The starting design was a 94-residue helical minibinder against a bacterial polymerase beta nucleotidyltransferase domain-containing protein.

Target: MDKILEEDLKNLKELLEKYKKEKKVLLAYLFGSCAERKTHKRSDIDIAIYLTGSEKEKLQILENLLMCSKKKLDILRLDDEDESPFIIQKALKGIPLIEPDEEILYKLWDRVLHETEHIRLKRNIYLDLNE

Starting design: PSKEEVAAKIDAVVREIAAEFGLTPRAFRRLRKRMAEAALKYSVSAARGPYSPVEDLEDLLDNAGINAKSRKAQRFIARLEDLFEEYFVARMNQ

Predicted starting complex, target first:
């Protein structure tokens, strides 16, 4: 059991709950390293968060979260419209760190489905042609 | 130089990377945002003790579709390392 990890997650959850109450963070998920089955030490905590506000406000929240964790923290921005839908999907299948805002969560899943639809359609066309 | 001035230098390198490796507009916008966040992460981590951003920078380039181990990419990474240190120093002086 990693006591530093447990402490970091507790502190992160507390800070994220504060930002949720302030309506500055609407989603927060733990993802990534829990899919690793190796026994080696993972140095990074992977979280995905949905931020609101100006970019300056968002960067301040990112800095505060980074300072909150003793382990290296990697933050995926769920509010990034340019982010890959596959990485967003991976994050949304993770462990919620706060209760998700349902409207934003549905918006992101709708985006994931929409942006991956052409890949699914292309795959189906390929399978048909190779029959 | 101010942290804003150093951030602009970092962004200029990202623009050179986008041109050199032919990034799509979406990949470029994602890389520039991630680079700004990486510089912030470096400044927080470097304040705690020795920290190399090289692995993070290689991951950023790989995720943008660039072979981070190529000689050309490594030259960009070296420039970004220097700028990340400048950014850290600028933040410490504010």
């Amino acid at each position: 059991m990693d006591k530093i990890l447990e402490e970091d997650l507790k502190n992160l959850k507390e800070l994220l709950e504060k930002y949720k109450k302030e309506k500055k963070v609407l989603l927060a998920y733990l993802f990534g390293s829990c899919a690793e089955r190796k026994t080696h030490k993972r140095s990074d905590i992977d979280i995905a968060i949905y931020l609101t506000g100006s970019e300056k406000e968002k960067l301040q929240i990112l800095e505060n979260l980074l300072m909150c964790s003793k382990k290296k923290l990697d933050i995926l921005r769920l509010d990034d419209e340019d982010e890959s839908p596959f990485i967003i999907q991976k994050a949304l299948k993770g462990i919620p760190l706060i209760e998700p805002d349902e409207e934003i969560l549905y918006k992101l899943w709708d985006r994931v489905l929409h942006e991956t639809e052409h890949i699914r359609l292309k795959r189906n066309i390929y399978l048909d042609l190779n029959e | 130089p101010s942290k804003e001035e150093v951030a602009a230098k970092i962004d200029a390198v990202v623009r050179e990377i986008a041109a050199e490796f032919g990034l799509t507009p979406r990949a470029f916008r994602r890389l520039r945002k991630r680079m700004a966040e990486a510089a912030l992460k470096y400044s927080v981590s470097a304040a705690r003790g020795p920290y190399s951003p090289v692995e993070d920078l290689e991951d950023l380039l790989d995720n943008a579709g660039i072979n981070a181990k190529s000689r050309k990419a490594q030259r960009f990474i070296a420039r970004l390392e220097d700028l990340f240190e400048e950014y850290f120093v600028a933040r410490m002086n504010q």

The binder met the target mainly through helix 2. At one end, its Arg26, Arg29, Arg30, Lys33 and Arg34 faced an acidic target loop containing Asp80, Asp82 and Glu83. Further along, binder Glu37, Leu40, Lys41 and Val44 lay against the target helix bearing Leu62, Leu66 and Met67. All structures and outcomes here were computed, and none was confirmed by experiment. Each variant was made from, and compared with, the best design so far, called the incumbent.

## Variant 1: Y51F

Y51F removed the hydroxyl from a binder loop tyrosine that rested on target Lys72. The substitution was predicted to be neutral and was not kept. Phe51 made the same contact, suggesting that the ring was sufficient for it.

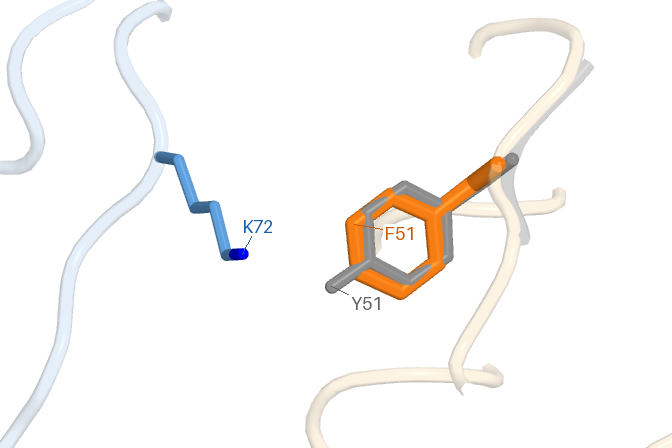
Y51F beside target Lys72, with the old side chain in gray, the new one in orange and the target in blue. The close-ups each come from a single predicted structure, whose polar contacts are dashed; the text follows the consensus of the predictions, so the two can differ.

## Variant 2: R30E

R30E reversed the charge of a helix 2 arginine lying against target Glu83. Predicted affinity fell sharply, and the binder could no longer be placed reliably. The acidic loop probably repelled the new carboxylate.

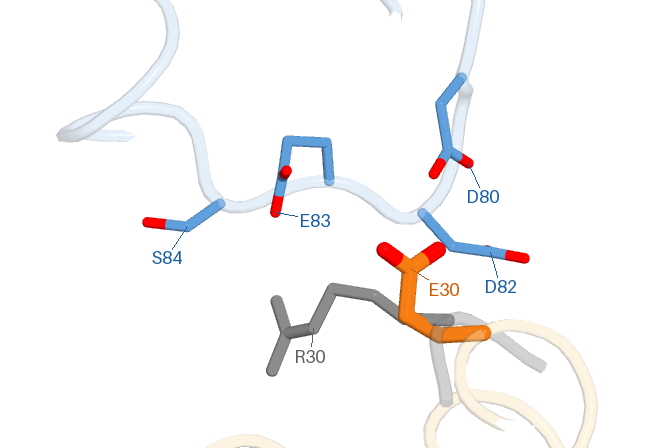
R30E with target Asp80, Asp82, Glu83 and Ser84.

## Variant 3: K33R

Binder Lys33 formed salt bridges with target Asp80 and Asp82. K33R was predicted to boost binding, and this variant became the incumbent. Arg33 kept the Asp80 bridge but sat near the like charge of target Arg77. Binder Arg30 gained a bridge to Asp80, while binder Arg26 traded its backbone hydrogen bonds and its bridge to target Glu115 for one to Asp82. The broader guanidinium group may have suited the loop better, though these shifts obscured the cause.

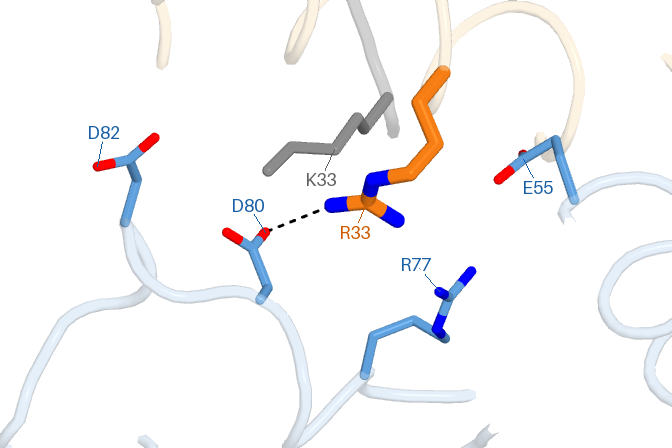
K33R among target Glu55, Arg77, Asp80 and Asp82.

## Variant 4: S43V

S43V put a branched, nonpolar side chain in place of a helix 2 serine that had no consistent target contact. Predicted affinity was lower. Val43 found no partner either, while binder Arg26 and Arg30 lost their new salt bridges and Arg26 regained its backbone hydrogen bonds. The effect was presumably indirect.

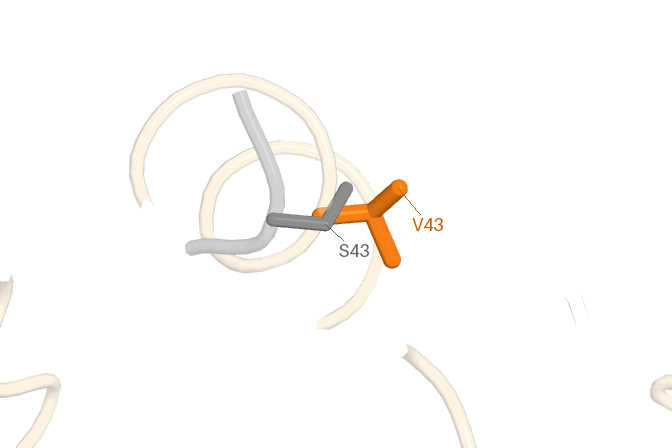
S43V, with no target residue near enough to show.

## Variant 5: L40Y

L40Y enlarged a helix 2 leucine nestled against target Leu62, Glu63 and Leu66. This was computed to be highly unfavorable, and no dependable bound arrangement emerged. Tyrosine was probably too bulky or too polar for the space between the helices.

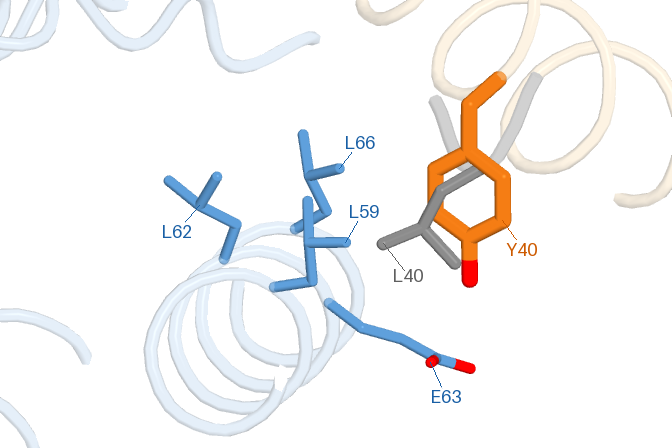
L40Y facing target Leu59, Leu62, Glu63 and Leu66.

## Variant 6: R32E

R32E reversed the charge at a helix 2 position that did not regularly touch the target. Predicted affinity was essentially unchanged, and the incumbent stayed. Glu32 also went without a target partner, which suggested that the placement of positive charge mattered more than its total.

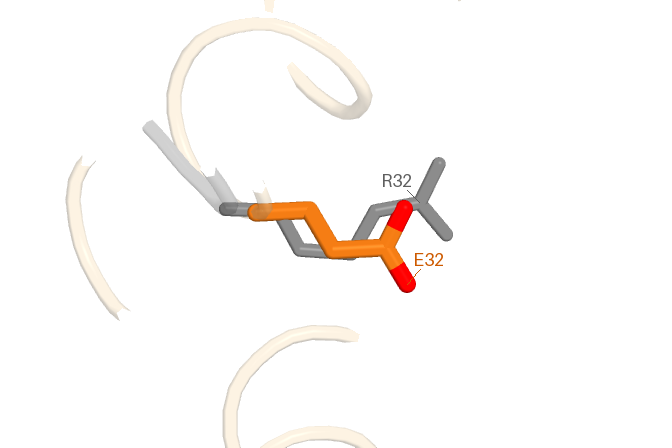
R32E, with no target residue in range.

## Variant 7: L40K

L40K introduced a charge where binder Leu40 met target Leu62, Glu63 and Leu66. It was predicted to diminish binding greatly, leaving the binder's position uncertain. The cost of burying an amine among leucines likely outweighed any attraction to Glu63.

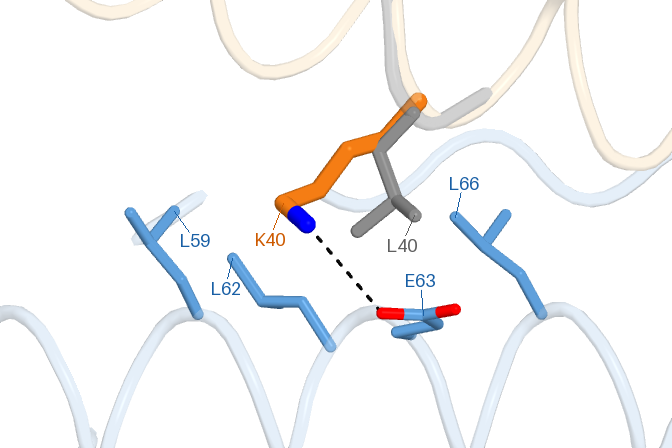
L40K opposite target Leu59, Leu62, Glu63 and Leu66.

## Variant 8: E37I

E37I replaced a helix 2 glutamate that touched target Leu62 and formed a salt bridge with target Arg77. Predicted affinity rose, and the substitution joined K33R in the incumbent. Ile37 lay against both residues, so nonpolar packing seemed worth more here than the ion pair. Elsewhere, binder Arg26 recovered its hydrogen bonds to the acidic loop's backbone, while it and Arg30 gave up salt bridges to that loop.

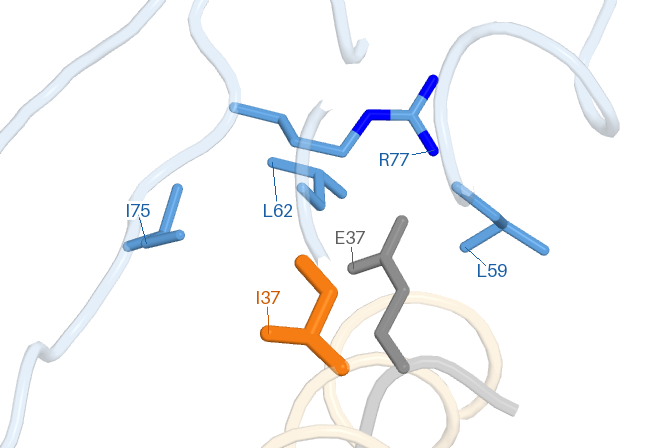
E37I with target Leu59, Leu62, Ile75 and Arg77.

## Variant 9: R30F

Binder Arg30 now lay across target Asp82 and Glu83 and hydrogen-bonded to the Asp82 backbone. R30F was predicted to be strongly deleterious. Phe30 retained only the Glu83 contact, binder Arg26 lost its backbone hydrogen bonds, and binder Lys41 parted from target Lys72. Bulk without charge or hydrogen-bond donors apparently could not hold the loop.

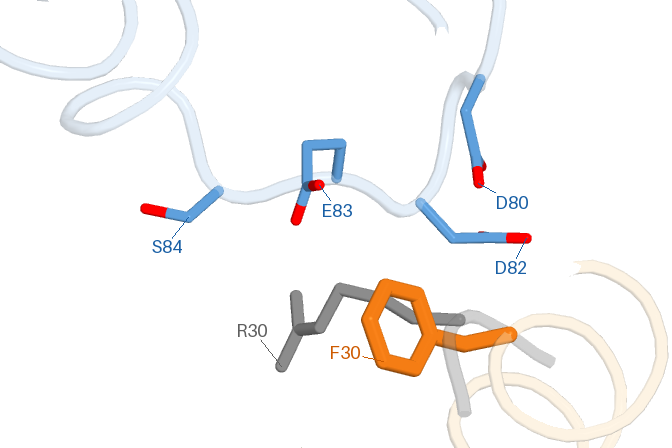
R30F beside target Asp80, Asp82, Glu83 and Ser84.

## Variant 10: R30G

R30G removed the same side chain from its place against target Asp82 and Glu83. Predicted affinity was far lower. Gly30 only grazed Asp82, and binder Lys41 again left target Lys72. Besides losing arginine's contacts, glycine may have loosened the helix.

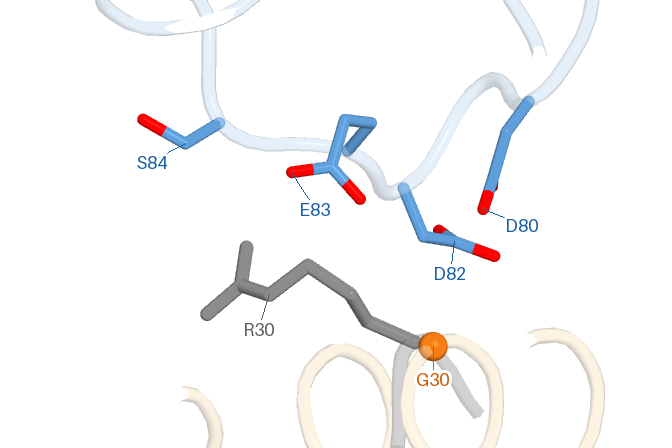
R30G near target Asp80, Asp82, Glu83 and Ser84.

## Variant 11: T24S

T24S trimmed a methyl group from a binder loop threonine with no lasting target contact. The change was computed to be neutral and was set aside. Ser24 likewise stayed off the interface.

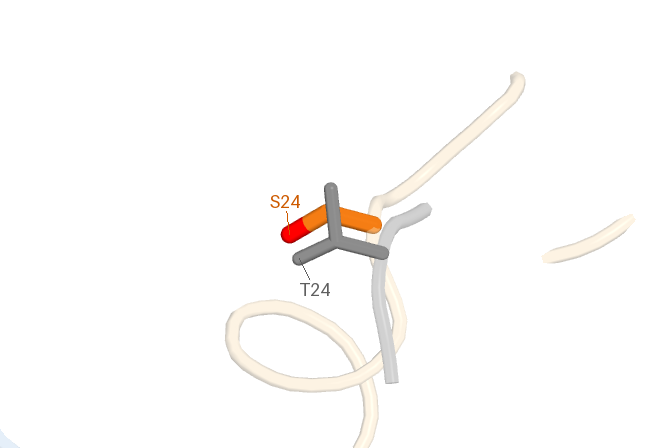
T24S, without any target residue close enough to draw.

## Variant 12: A18K

Binder Ala18, in helix 1, had no regular partner on the target. With A18K, predicted affinity held about level, so the incumbent remained. Lys18 gained no partner and was probably too remote for its charge to help.

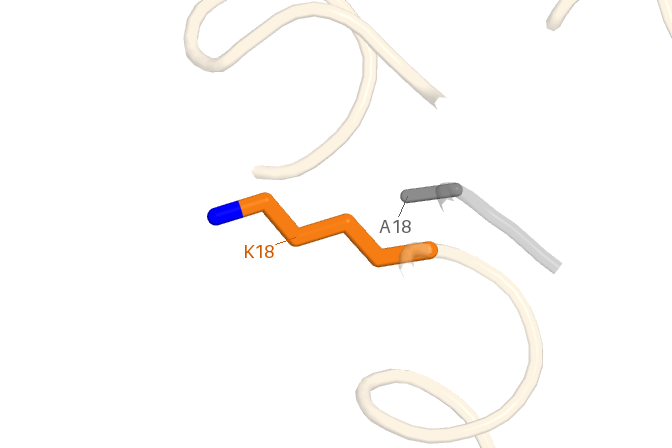
A18K, with no target residue nearby.

## Variant 13: I37Q

I37Q placed a polar amide where binder Ile37 pressed on target Leu62 and Arg77. Predicted affinity fell. Gln37 kept both contacts and added a hydrogen bond to the backbone of target Ile75, while binder Arg33 came up against the similarly charged Arg77. The new bond may not have repaid the cost of stripping water from the amide.

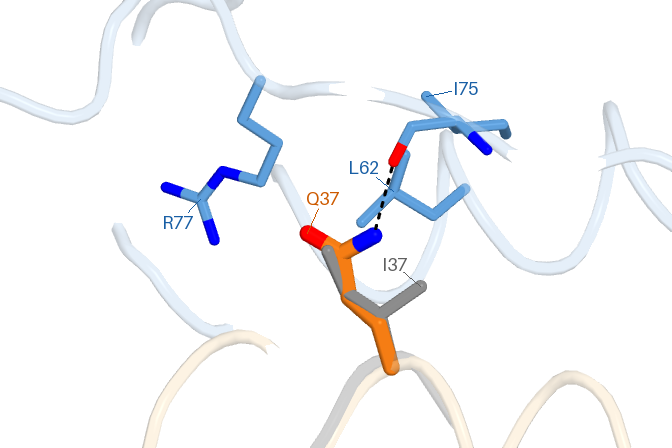
I37Q among target Leu62, Ile75 and Arg77.

## Variant 14: L40I

L40I exchanged binder Leu40, which in this incumbent leaned on target Glu63, for its isomer. The substitution was predicted to be neutral and was not carried forward. Ile40 reached target Leu59 and Leu66 as well as Glu63, so the site appeared to accept either aliphatic shape.

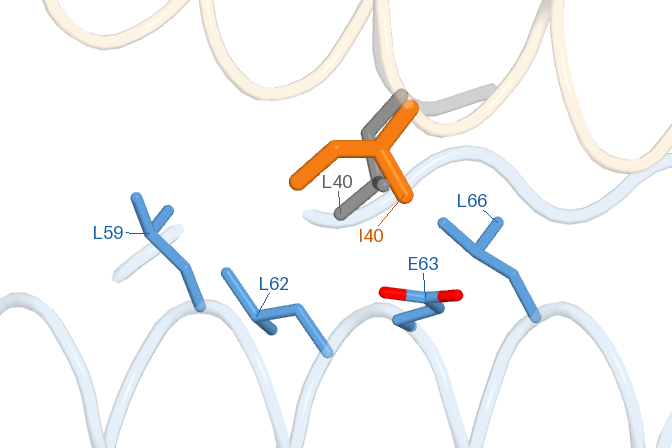
L40I against target Leu59, Leu62, Glu63 and Leu66.

## Variant 15: S45R

S45R lengthened a helix 2 residue that only brushed target Lys72. It was predicted to be beneficial and entered the incumbent. Arg45 lay along Lys72 and hydrogen-bonded to the backbone of target Lys70. Its reach to that backbone probably offset the like charges of this lysine-rich loop.

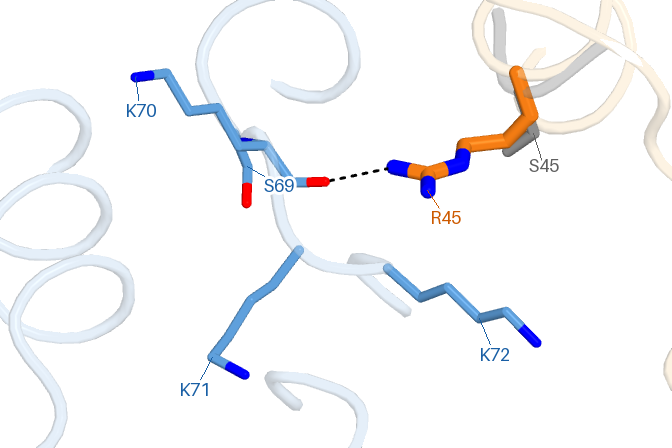
S45R beside target Ser69, Lys70, Lys71 and Lys72.

## Variant 16: S43V

S43V was made again, now alongside Ile37 and Arg45, with binder Ser43 still lacking a consistent target contact. Predicted affinity hardly moved, and serine was retained. Val43 again did not engage the target, and its contacts did not explain why the earlier penalty disappeared.

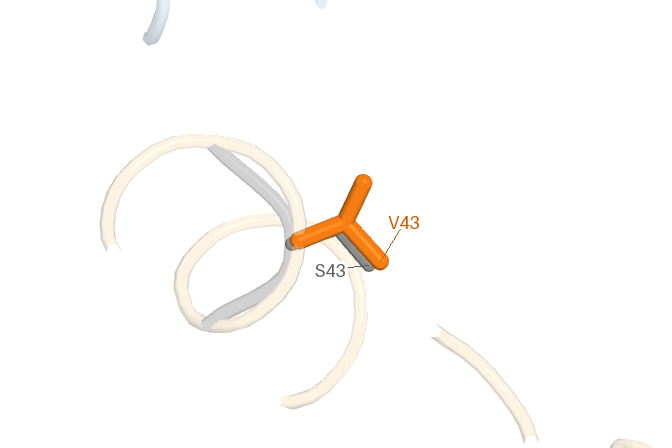
S43V in the later incumbent, with no target residue in range.

## Variant 17: V44F

V44F put an aromatic ring where the helix 2 valine sat on target Leu66 and Met67. Predicted affinity fell steeply, and the complex could not be modelled with confidence. The ring was likely too large for the closely apposed helices.

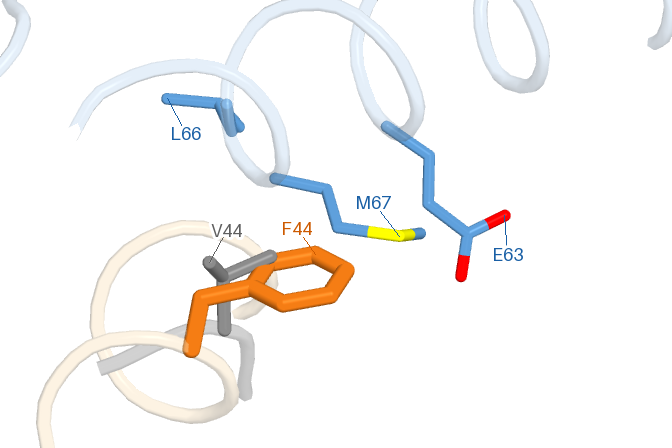
V44F facing target Glu63, Leu66 and Met67.

## Variant 18: R34M

R34M removed the charge from a helix 2 arginine paired with target Glu83. The result was computed to be very unfavorable. Met34 made only glancing contact with target Ile75. Binder Arg30 took over the Glu83 bridge but lost its hold on target Asp82, and binder Asp56 gained a bridge to target Lys72. One arginine apparently could not do the work of two at the acidic loop.

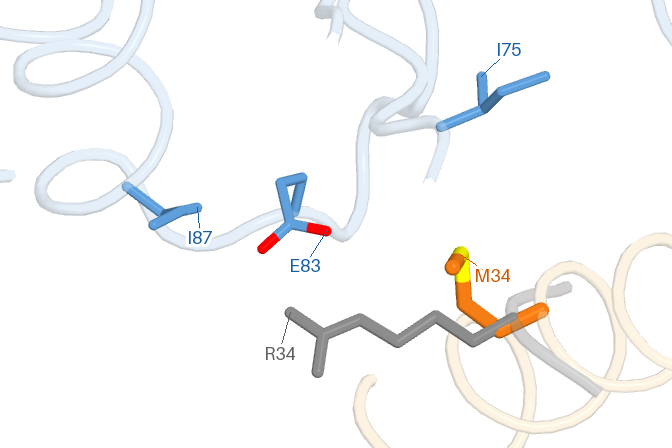
R34M with target Ile75, Glu83 and Ile87.

## The final design and what the target wants

The best design was variant 15, which combined K33R, E37I and S45R and had much higher predicted affinity than the start.

Final design: PSKEEVAAKIDAVVREIAAEFGLTPRAFRRLRRRMAIAALKYSVRAARGPYSPVEDLEDLLDNAGINAKSRKAQRFIARLEDLFEEYFVARMNQ

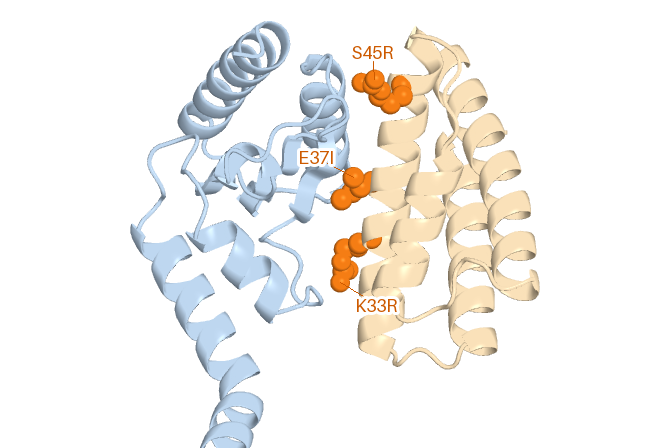
The final complex, with the target in pale blue, the binder in pale orange and the side chains from K33R, E37I and S45R as orange spheres.

The predictions favored a binder helix with a basic end, a nonpolar middle and a far end able to reach the target backbone. At the basic end, arginines at binder positions 26, 29, 30, 33 and 34 engaged target Asp80, Asp82 and Glu83. Arginine outranked every alternative tried at 30, 33 and 34, whereas 26 and 29 were never varied.

In the middle, the target surface around Leu59, Leu62, Leu66 and Met67 favored modest aliphatic side chains on the binder: isoleucine at 37, leucine or isoleucine at 40, and valine at 44. At the far end, arginine was preferred to serine at 45, where it reached the backbone of target Lys70. Binder Arg48 also bonded to the target backbone, and binder Lys41 and Arg91 bridged to target Asp74 and Glu63 respectively, though these positions went untested.

The predictions argued against giving up arginine at 30 or 34, placing polar or charged groups at 37 or 40, and putting aromatic rings at 40 or 44. Substitutions away from the interface brought no predicted gain.